# Reading a nanobody interface on a phage tail assembly chaperone

The target is a phage tail assembly chaperone from Ligilactobacillus acidipiscis. Its binding site is mostly helical and mixes hydrophobic side chains with polar and acidic ones.

Target sequence: MKIKVEQFKKTPFEVKASNKNVTAAYELQLNFAKVSQKMEQEDIDPMDIMQLNLDTTNHVIQFVCDILKLNDKQKDILEDMETQETTELATRISMRLMGMSEAEIASANEDKNGEEESPKK

Starting nanobody: EVQLVESGGGQVETGGSLRLSCQASGSTLKPLLMAWFRQRPGKEREFVATIKSRSGSTTYGSSVKGRFTISRDNAKSTVYLQMNSLKPEDTAVYYCYAVFPAFDSWGQGTQVTVSS

This is the structural model for those sequences.
Amino acid sequence: MKIKVEQFKKTPFEVKASNKNVTAAYELQLNFAKVSQKMEQEDIDPMDIMQLNLDTTNHVIQFVCDILKLNDKQKDILEDMETQETTELATRISMRLMGMSEAEIASANEDKNGEEESPKK
Amino acid sequence: EVQLVESGGGQVETGGSLRLSCQASGSTLKPLLMAWFRQRPGKEREFVATIKSRSGSTTYGSSVKGRFTISRDNAKSTVYLQMNSLKPEDTAVYYCYAVFPAFDSWGQGTQVTVSS
């Protein structure tokens, strides 16, 4: 599939929906779900929030590097990006690997209620 | 990039009411929870109320329980704080706070002043 990330280059990345890449996409989304579940079950603790932000940011960065096979210059660009940008990018890439189109992702981002992801078999 | 903008602050007499709003913008990510904190004059920032994204579960600080109500409008990416039976000790800067999967964010704050 083709994934355009203009922060890194003008041409799209060619990304294979391999078992490895699809598994990584599900693992990222599972990690997000575990963080969400923890926030639902626990009181707000600043140290826990800080640790979760660190762990999730590291996972997000590694996921983007691995899926897009970034070169050293592109890794430097990624390290200089804001965490929100990187997390949004990783989320979009994972949804694409799980079978959603860019149009479906854009529509889901506009619908704040009842959103469901389309898992890839 | 994500911006939390508070509004609805102002001056009110003891026993009055105010409704604060906080709108999140600038992100495609959904917050995991949203909360209100406040900083009273000469005091450290303290918890006021929170609302969880999945359950809608709410929790309140002991000094505001029964008087304040947190709610949200998912379609507008907005959280509200309805403040009733206001007291002079509720005078503070009220801050919106949101947690996302990999980061958290604070608003700029809005002043609430409760006169005797």
């Amino acid at each position: 599939m083709k994934i355009k990330v203009e922060q890194f280059k003008k041409t799209p990345f060619e990304v294979k929906a391999s078992n490895k890449n699809v598994t990584a996409a599900y693992e990222l989304q599972l990690n997000f779900a575990k963080v969400s579940q923890k926030m639902e079950q626990e009181d707000i603790d600043p140290m826990d929030i800080m640790q979760l932000n660190l762990d999730t940011t590291n996972h997000v960065i590694q996921f983007v590097c691995d899926i897009l096979k970034l070169n050293d210059k592109q890794k430097d660009i990624l390290e200089d990006m804001e965490t929100q940008e990187t997390t949004e990018l990783a989320t979009r890439i994972s949804m694409r690997l799980m079978g959603m189109s860019e149009a479906e992702i854009a529509s889901a981002n506009e619908d704040k209620n009842g959103e469901e992801e389309s898992p890839k078999k | 990039e994500v911006q939390l903008v508070e509004s609805g602050g102002g001056q009110v007499e003891t026993g009055g009411s105010l409704r604060l709003s906080c709108q999140a913008s600038g992100s495609t990510l959904k917050p995991l929870l949203m909360a209100w904190f406040r900083q009273r004059p000469g005091k450290e920032r303290e918890f006021v109320a929170t609302i969880k994204s999945r359950s809608g579960s709410t929790t309140y600080g002991s000094s505001v329980k029964g008087r304040f109500t947190i709610s949200r409008d998912n379609a507008k990416s907005t959280v509200y704080l309805q403040m009733n039976s206001l007291k002079p000790e509720d005078t503070a800067v009220y801050y919106c706070y949101a947690v996302f999967p990999a980061f958290d964010s604070w608003g700029q704050g809005t002043q609430v002043t409760v006169s005797s």

Every structure and outcome here is a computational prediction about the interface, not a measurement. Numbering runs sequentially along each chain rather than by an antibody scheme. Each variant makes replacements in the working design, the best binder so far, and is compared with it.

## 1. S27T/F103L

Binder Ser27, in CDR1, hydrogen-bonds to target Glu88. Phe103, in CDR3, lies against target Thr83 and Gln84, and its backbone bonds to Asn53. What comes of adding a methyl group to one and removing the other's ring?

Result: The predicted effect is positive, and both replacements enter the working design. Both positions keep their hydrogen bonds, while Leu103 holds Gln84 but leaves Thr83. Binder Tyr97 now meets target Ile49, and binder Val99 meets target Met39. This added packing may explain the gain, though neither replacement can be credited alone.

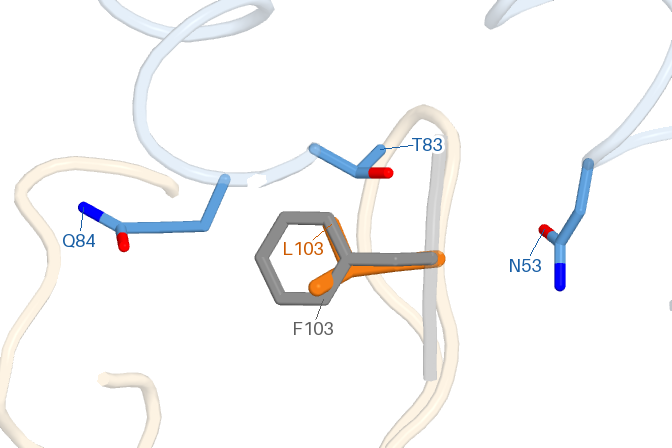
F103L is shown with the old side chain gray, the new one orange, and target Asn53, Thr83 and Gln84 blue. Dashes in these pictures mark polar contacts in a single prediction; only those that persist from model to model count as bonds in the text.

## 2. R54I

Arg54, in CDR2, rests against target Glu40 and bonds to it through the binder's backbone. Does its positive charge matter?

Result: The predicted effect is neutral, so Arg54 stays. Isoleucine makes the same contacts, which suggests that the charge contributes little.

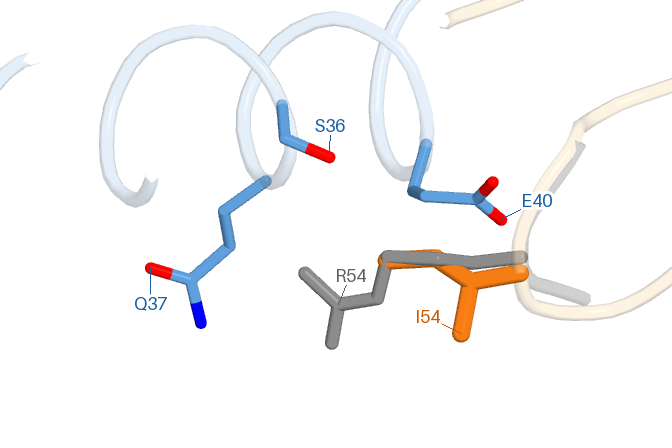
R54I is shown beside target Ser36, Gln37 and Glu40.

## 3. A102F

Ala102, in CDR3, touches target Thr56 and Thr87, with a backbone hydrogen bond to Thr57. What does an aromatic ring do here?

Result: The predicted effect is strongly negative. The binder can no longer be placed reliably on the target, plausibly because the space between the threonines is too small for a ring.

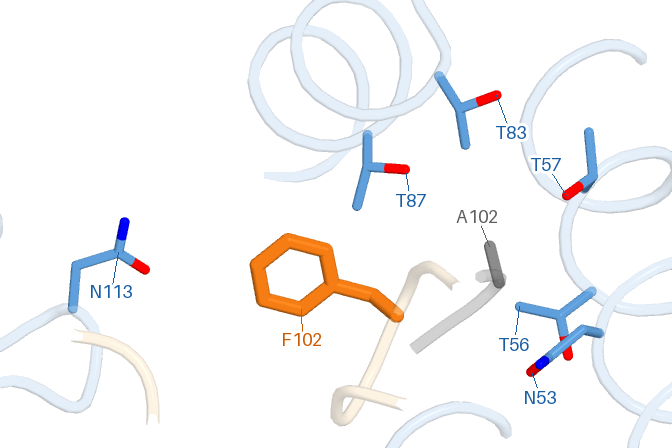
A102F appears among target Asn53, Thr56, Thr57 and Thr87.

## 4. Y97V

Tyr97, at the base of CDR3, contacts target Ile49. Can the smaller, hydrophobic valine do the same job?

Result: No, the predicted effect is strongly negative, and the binding arrangement becomes uncertain. Valine may be too short to replace the ring's packing, whether against the target or within the nanobody.

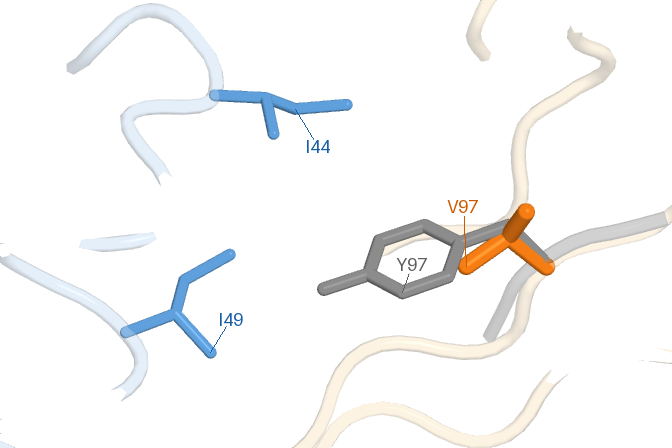
Y97V is laid onto the earlier design's pose, beside target Ile44 and Ile49.

## 5. Y97R

Arginine offers length and a charge where binder Tyr97 meets target Ile49. How does that combination fare?

Result: Strongly negative is again the prediction. Arg97 only grazes Ile49, and the binder shifts, gaining contacts with target Gln84 and Thr57 but losing others with Val35, Ile44 and Glu42. Length apparently cannot replace the ring, and a charge probably suits these hydrophobic neighbors poorly.

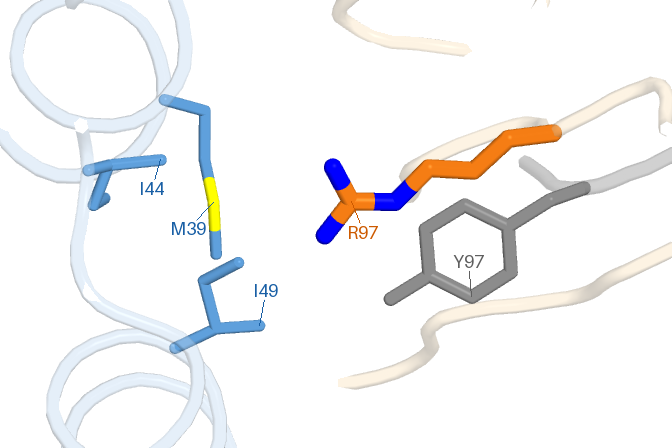
Y97R is drawn with target Met39, Ile44 and Ile49.

## 6. T27S/K30R

In CDR1, Thr27 hydrogen-bonds to target Glu88, and Lys30 lies along target Lys112. What follows from two conservative replacements?

Result: The pair has a large negative predicted effect. Ser27 keeps its bond and touches target Gln84, while Arg30 keeps Lys112 and bonds to the backbone of target Asp111. Binder Tyr97 loses target Ile49, but the contacts do not explain so large a decline.

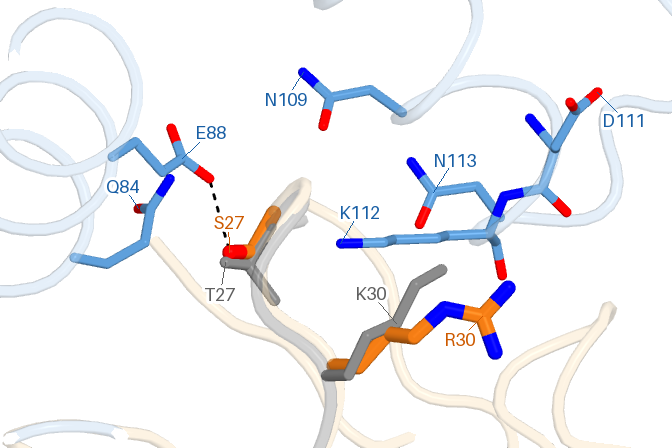
T27S and K30R are shown near target Gln84, Glu88, Asp111 and Lys112.

## 7. R54N

Binder Arg54 still touches target Glu40 and makes its backbone bond there. What about a short, neutral amide?

Result: The predicted effect is positive, and Asn54 is carried forward. It preserves the Glu40 contacts and adds a hydrogen bond to target Ser36. Neither arginine nor isoleucine makes that bond, so it is a likely source of the gain.

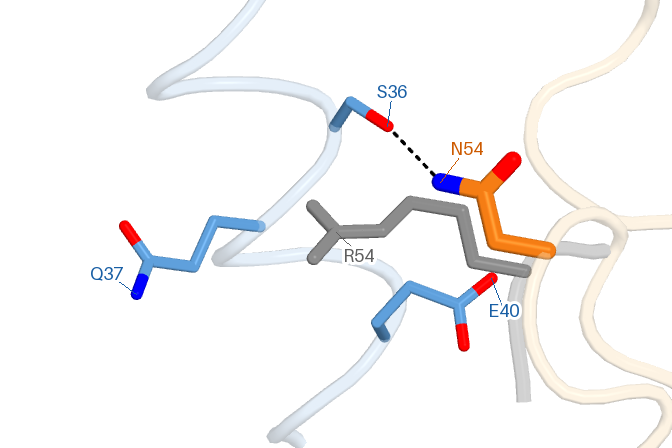
R54N appears beside target Ser36, Gln37 and Glu40.

## 8. P101I

Pro101, in CDR3, sits against target Phe32. What happens when its rigid ring gives way to a branched hydrophobic side chain?

Result: The prediction is positive, and Ile101 joins the working design. It reaches target Val35 and Thr87 as well as Phe32. Fuller coverage of this patch seems to outweigh losses elsewhere, including the backbone bond from binder Ala102 to target Thr57 and the packing of binder Tyr97 against target Ile49.

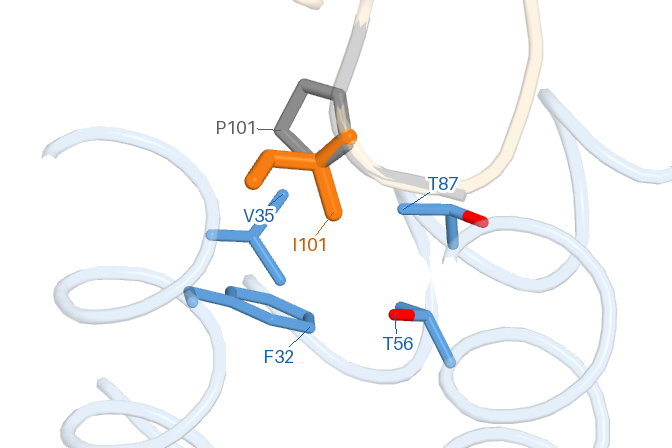
P101I is drawn among target Phe32, Val35, Thr56 and Thr87.

## 9. A35Y

Binder Ala35, at the end of CDR1, has only a glancing contact with target Ile44. Does a larger side chain make more of this position?

Result: The predicted effect is sharply negative. Tyr35 merely brushes target Ile49, and despite new contacts elsewhere, binder Leu33 and Phe37 both lose target Ile44. The ring may crowd the surface that receives Ile44.

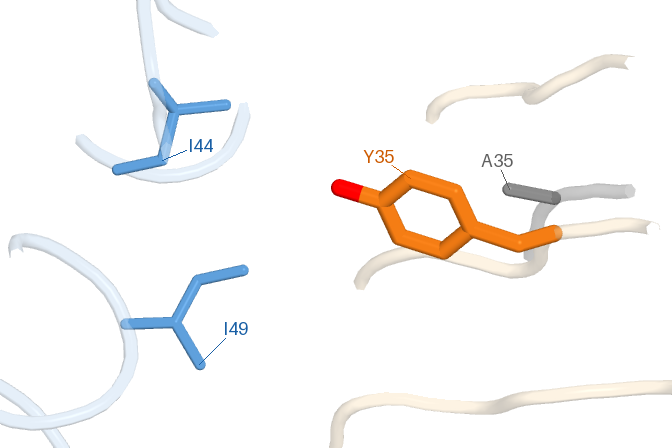
A35Y is shown with target Ile44 and Ile49.

## 10. Y97P

Binder Tyr97 now only skims target Ile44 and Ile49. Is the position free to take proline?

Result: No, the predicted effect is strongly negative, with no dependable model of the complex. Proline removes both the ring and a backbone hydrogen-bond donor, which could unsettle the strand leading into CDR3.

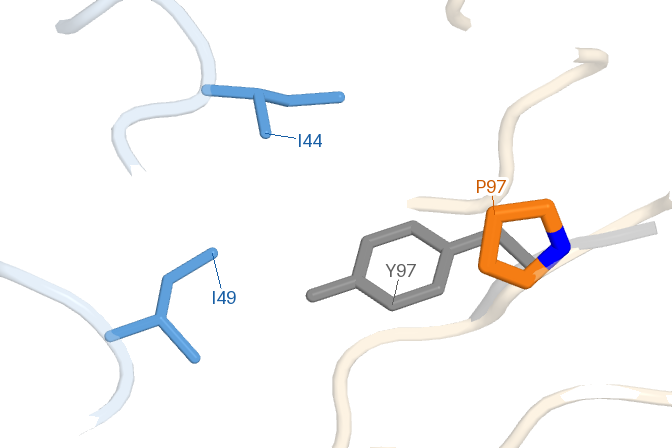
Y97P is laid onto the earlier design's pose, near target Ile44 and Ile49.

## 11. L33I/S55G

Leu33, in CDR1, contacts target Met39 and Ile44. Ser55, in CDR2, bonds to target Glu40 through both backbone and side chain. What if one changes its branching and the other loses its side chain?

Result: Together they have a strongly negative predicted effect, leaving the binder's placement unresolved. Altered hydrophobic fit, the missing hydroxyl or a looser loop could each contribute, and this variant cannot separate them.

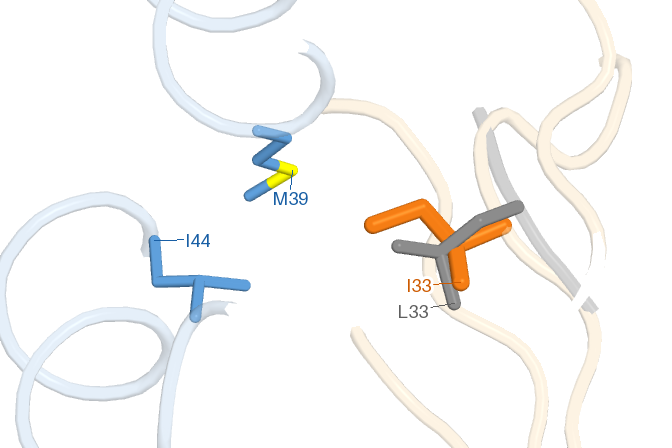
L33I appears with target Met39 and Ile44.

## 12. K52Y

Lys52, in CDR2, lies against target Glu40 and hydrogen-bonds to the backbone of Met39, Glu40 and Glu42. Can tyrosine fill this role?

Result: The predicted effect is heavily negative. Tyr52 touches Met39 and Glu40 but bonds only to Met39, and binder Ser53 loses its backbone bond to Glu40. Lysine's ammonium group probably suits the carbonyls at this helix end, since it can donate in several directions where a hydroxyl cannot.

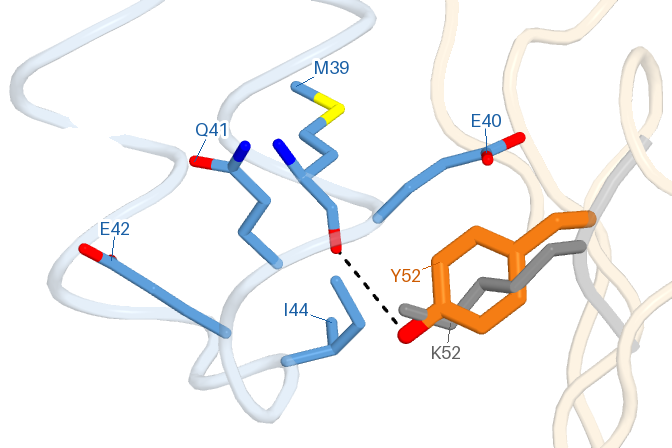
K52Y is drawn beside target Met39, Glu40, Gln41 and Glu42.

## 13. L103F/D104S

In CDR3, Leu103 touches target Gln84, and Asp104 touches target Ile49. Both bond to target Asn53, Leu103 through its backbone. How does restoring phenylalanine while shortening its neighbor turn out?

Result: The predicted effect is negative. Phe103 regains target Thr83 but loses the Asn53 bond, while Ser104 keeps Asn53 and leaves Ile49. Among other rearrangements, binder Leu33 loses target Met39 and Ile44, so the cost may lie partly outside CDR3.

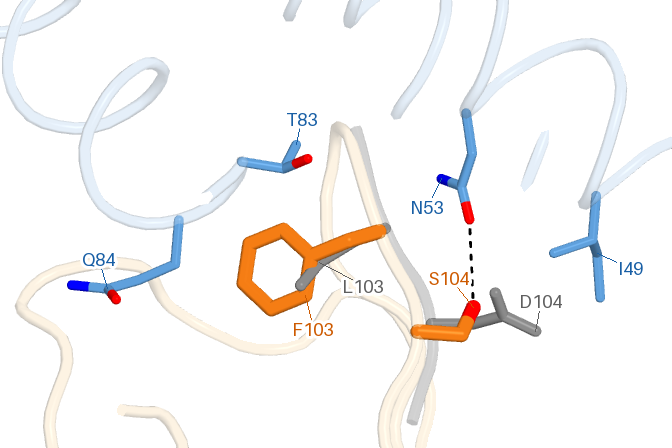
L103F and D104S are shown with target Ile49, Asn53, Thr83 and Gln84.

## 14. A102S

Binder Ala102 nestles against target Thr56 and Thr87. Is there room for a hydroxyl?

Result: The predicted effect is essentially nil, and alanine stays. Ser102 keeps Thr56 and hydrogen-bonds to Thr87, while binder Ile101 loses its contact with that threonine. The gain and loss may cancel, and size seems to matter more here than polarity.

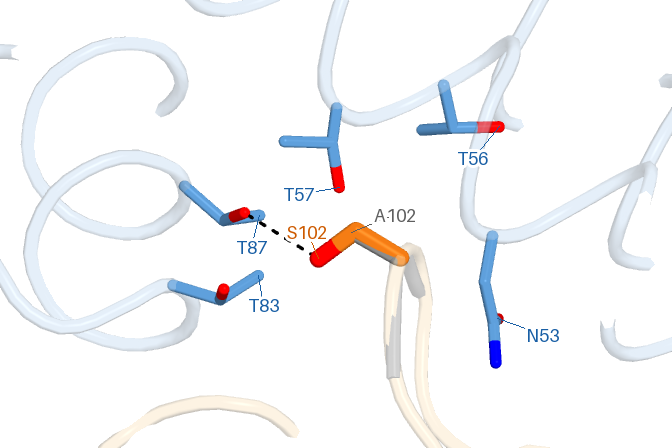
A102S appears among target Thr56, Thr57, Thr83 and Thr87.

## 15. T28S/A102F

Thr28, in CDR1, bonds to target Glu88 through backbone and side chain and touches Asn109. Binder Ala102 still meets target Thr56 and Thr87. What does trimming one while enlarging the other achieve?

Result: A strongly negative effect is predicted, and no trustworthy pose emerges. A102F does this alone in variant 3, so it is the likely cause, and T28S cannot be judged separately.

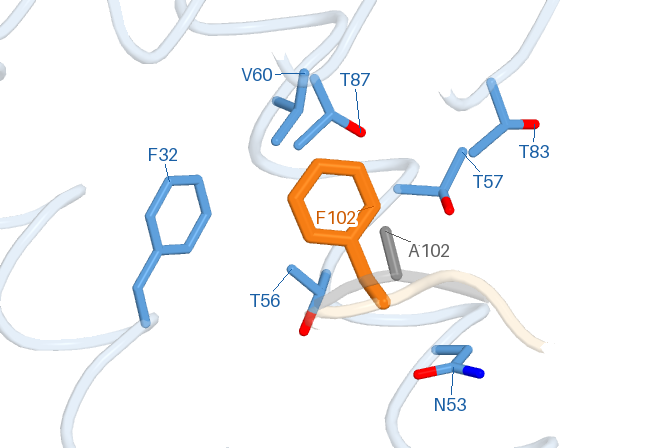
A102F is drawn with target Phe32, Thr56, Val60 and Thr87.

## 16. L32K

Binder Leu32, in CDR1, leans on target Ser36 and Met39. With target Glu40 nearby, does lysine suit the spot?

Result: The predicted effect is strongly negative, and the complex cannot be modelled with confidence. Burying a charge where leucine covers methionine may cost more than any attraction to Glu40 repays.

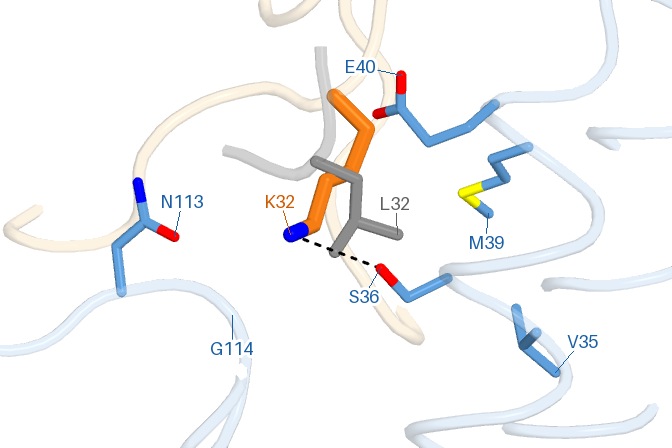
L32K is shown near target Val35, Ser36, Met39 and Glu40.

## 17. T27K/K30R

Binder Thr27 bonds to target Glu88, while binder Lys30 now has no lasting partner on the target. How do these basic replacements fare near an acidic surface?

Result: The prediction is negative. Arg30 forms a salt bridge with target Glu116, and the Lys27 backbone bonds to target Gln84. However, binder positions 27 and 28 both lose their hydrogen bonds to Glu88, which likely matter more than the new contacts.

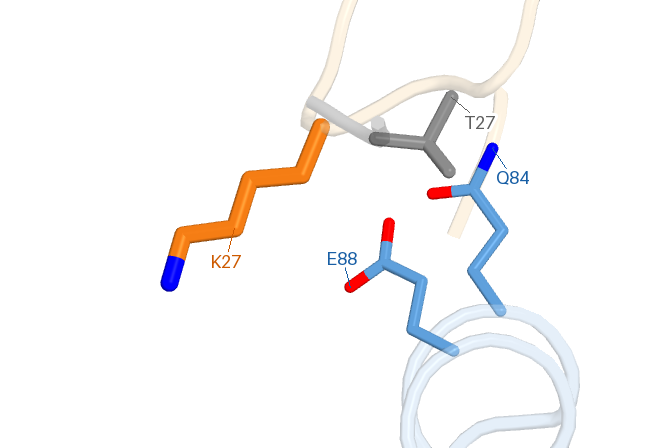
T27K appears beside target Gln84 and Glu88.

## 18. Y97L

Binder Tyr97 remains at the fringe of target Ile44 and Ile49. Is leucine, hydrophobic and longer than valine, an adequate substitute?

Result: Its predicted effect is strongly negative, with no reliable placement of the binder. Valine, arginine, proline and leucine all fare badly, which tyrosine's slight target contact does not explain. The ring may instead support the nanobody's own binding surface.

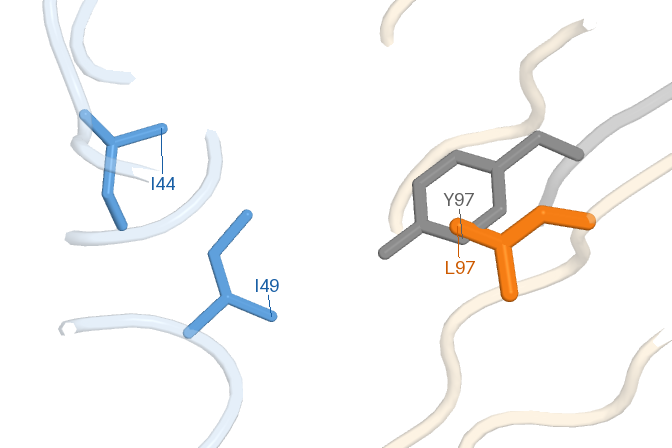
Y97L is drawn with target Ile44 and Ile49.

## 19. T28Y/I101N

Binder Thr28 bonds to target Glu88 and touches Asn109, while binder Ile101 covers target Phe32, Val35 and Thr87. What happens when the first turns aromatic and the second polar?

Result: The predicted effect is negative. Tyr28 keeps Asn109 and the backbone bond to Glu88, but trades the side-chain bond for packing. Asn101 touches only Phe32. Either the lost bond or the reduced hydrophobic cover could be responsible.

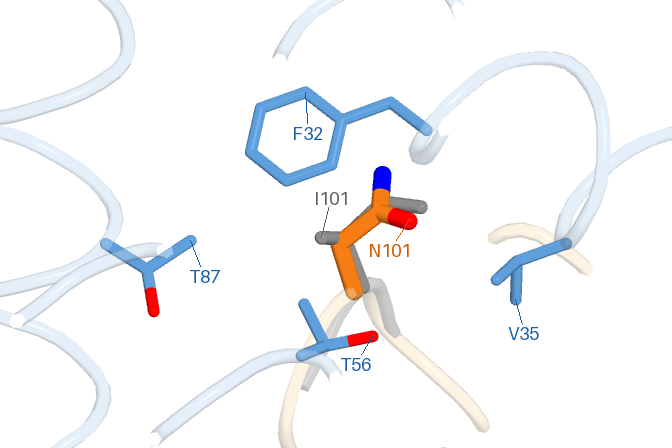
I101N is shown among target Phe32, Val35, Thr56 and Thr87.

## The resulting design

The best design overall is variant 8, which carries S27T/R54N/P101I/F103L. Relative to the start, the predicted effect is strongly positive, and the interface is modelled with confidence.

Final sequence: EVQLVESGGGQVETGGSLRLSCQASGTTLKPLLMAWFRQRPGKEREFVATIKSNSGSTTYGSSVKGRFTISRDNAKSTVYLQMNSLKPEDTAVYYCYAVFIALDSWGQGTQVTVSS

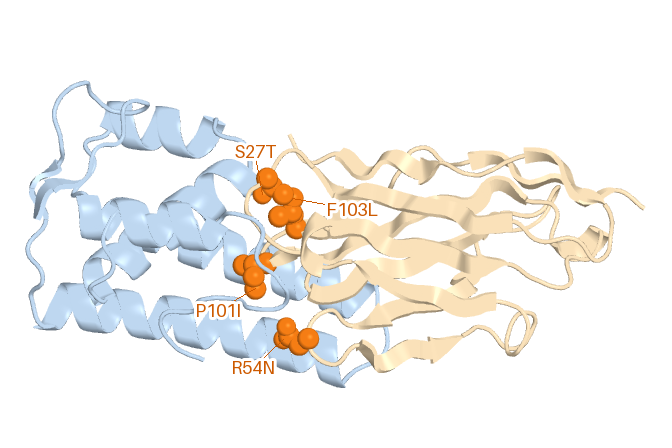
The whole final complex is shown with the target pale blue, the binder pale orange, and side chains that differ from the start as orange spheres.

## What this target wants from a binder

The predictions favor well-placed hydrogen bonds around two target glutamates. Glu88 is met by the short hydroxyl side chains of binder Thr27 and Thr28. Glu40 is held by the backbone of binder residues 53 to 55 and the Ser55 hydroxyl, while binder Lys52 engages the adjacent target backbone. Asparagine is the best residue tried at binder position 54, although its bond to target Ser36 does not persist in the final model.

Between these anchors, the predictions favor aliphatic side chains: binder Leu32 and Leu33 over target Met39, with Leu33 also reaching Ile44, and binder Ile101 against target Phe32, Val35 and Thr87. Binder position 102 does best small, as alanine or serine. Binder Leu103 and Asp104 complete the interface with bonds to target Asn53, and Tyr97 is worth keeping despite its slight contact.

The predictions disfavor bulky rings at binder positions 35, 52 and 102, lysine at 32, and every replacement tried at 97. They also suggest that a new contact at the rim, even a salt bridge, is a poor exchange for the hydrogen bonds to target Glu88.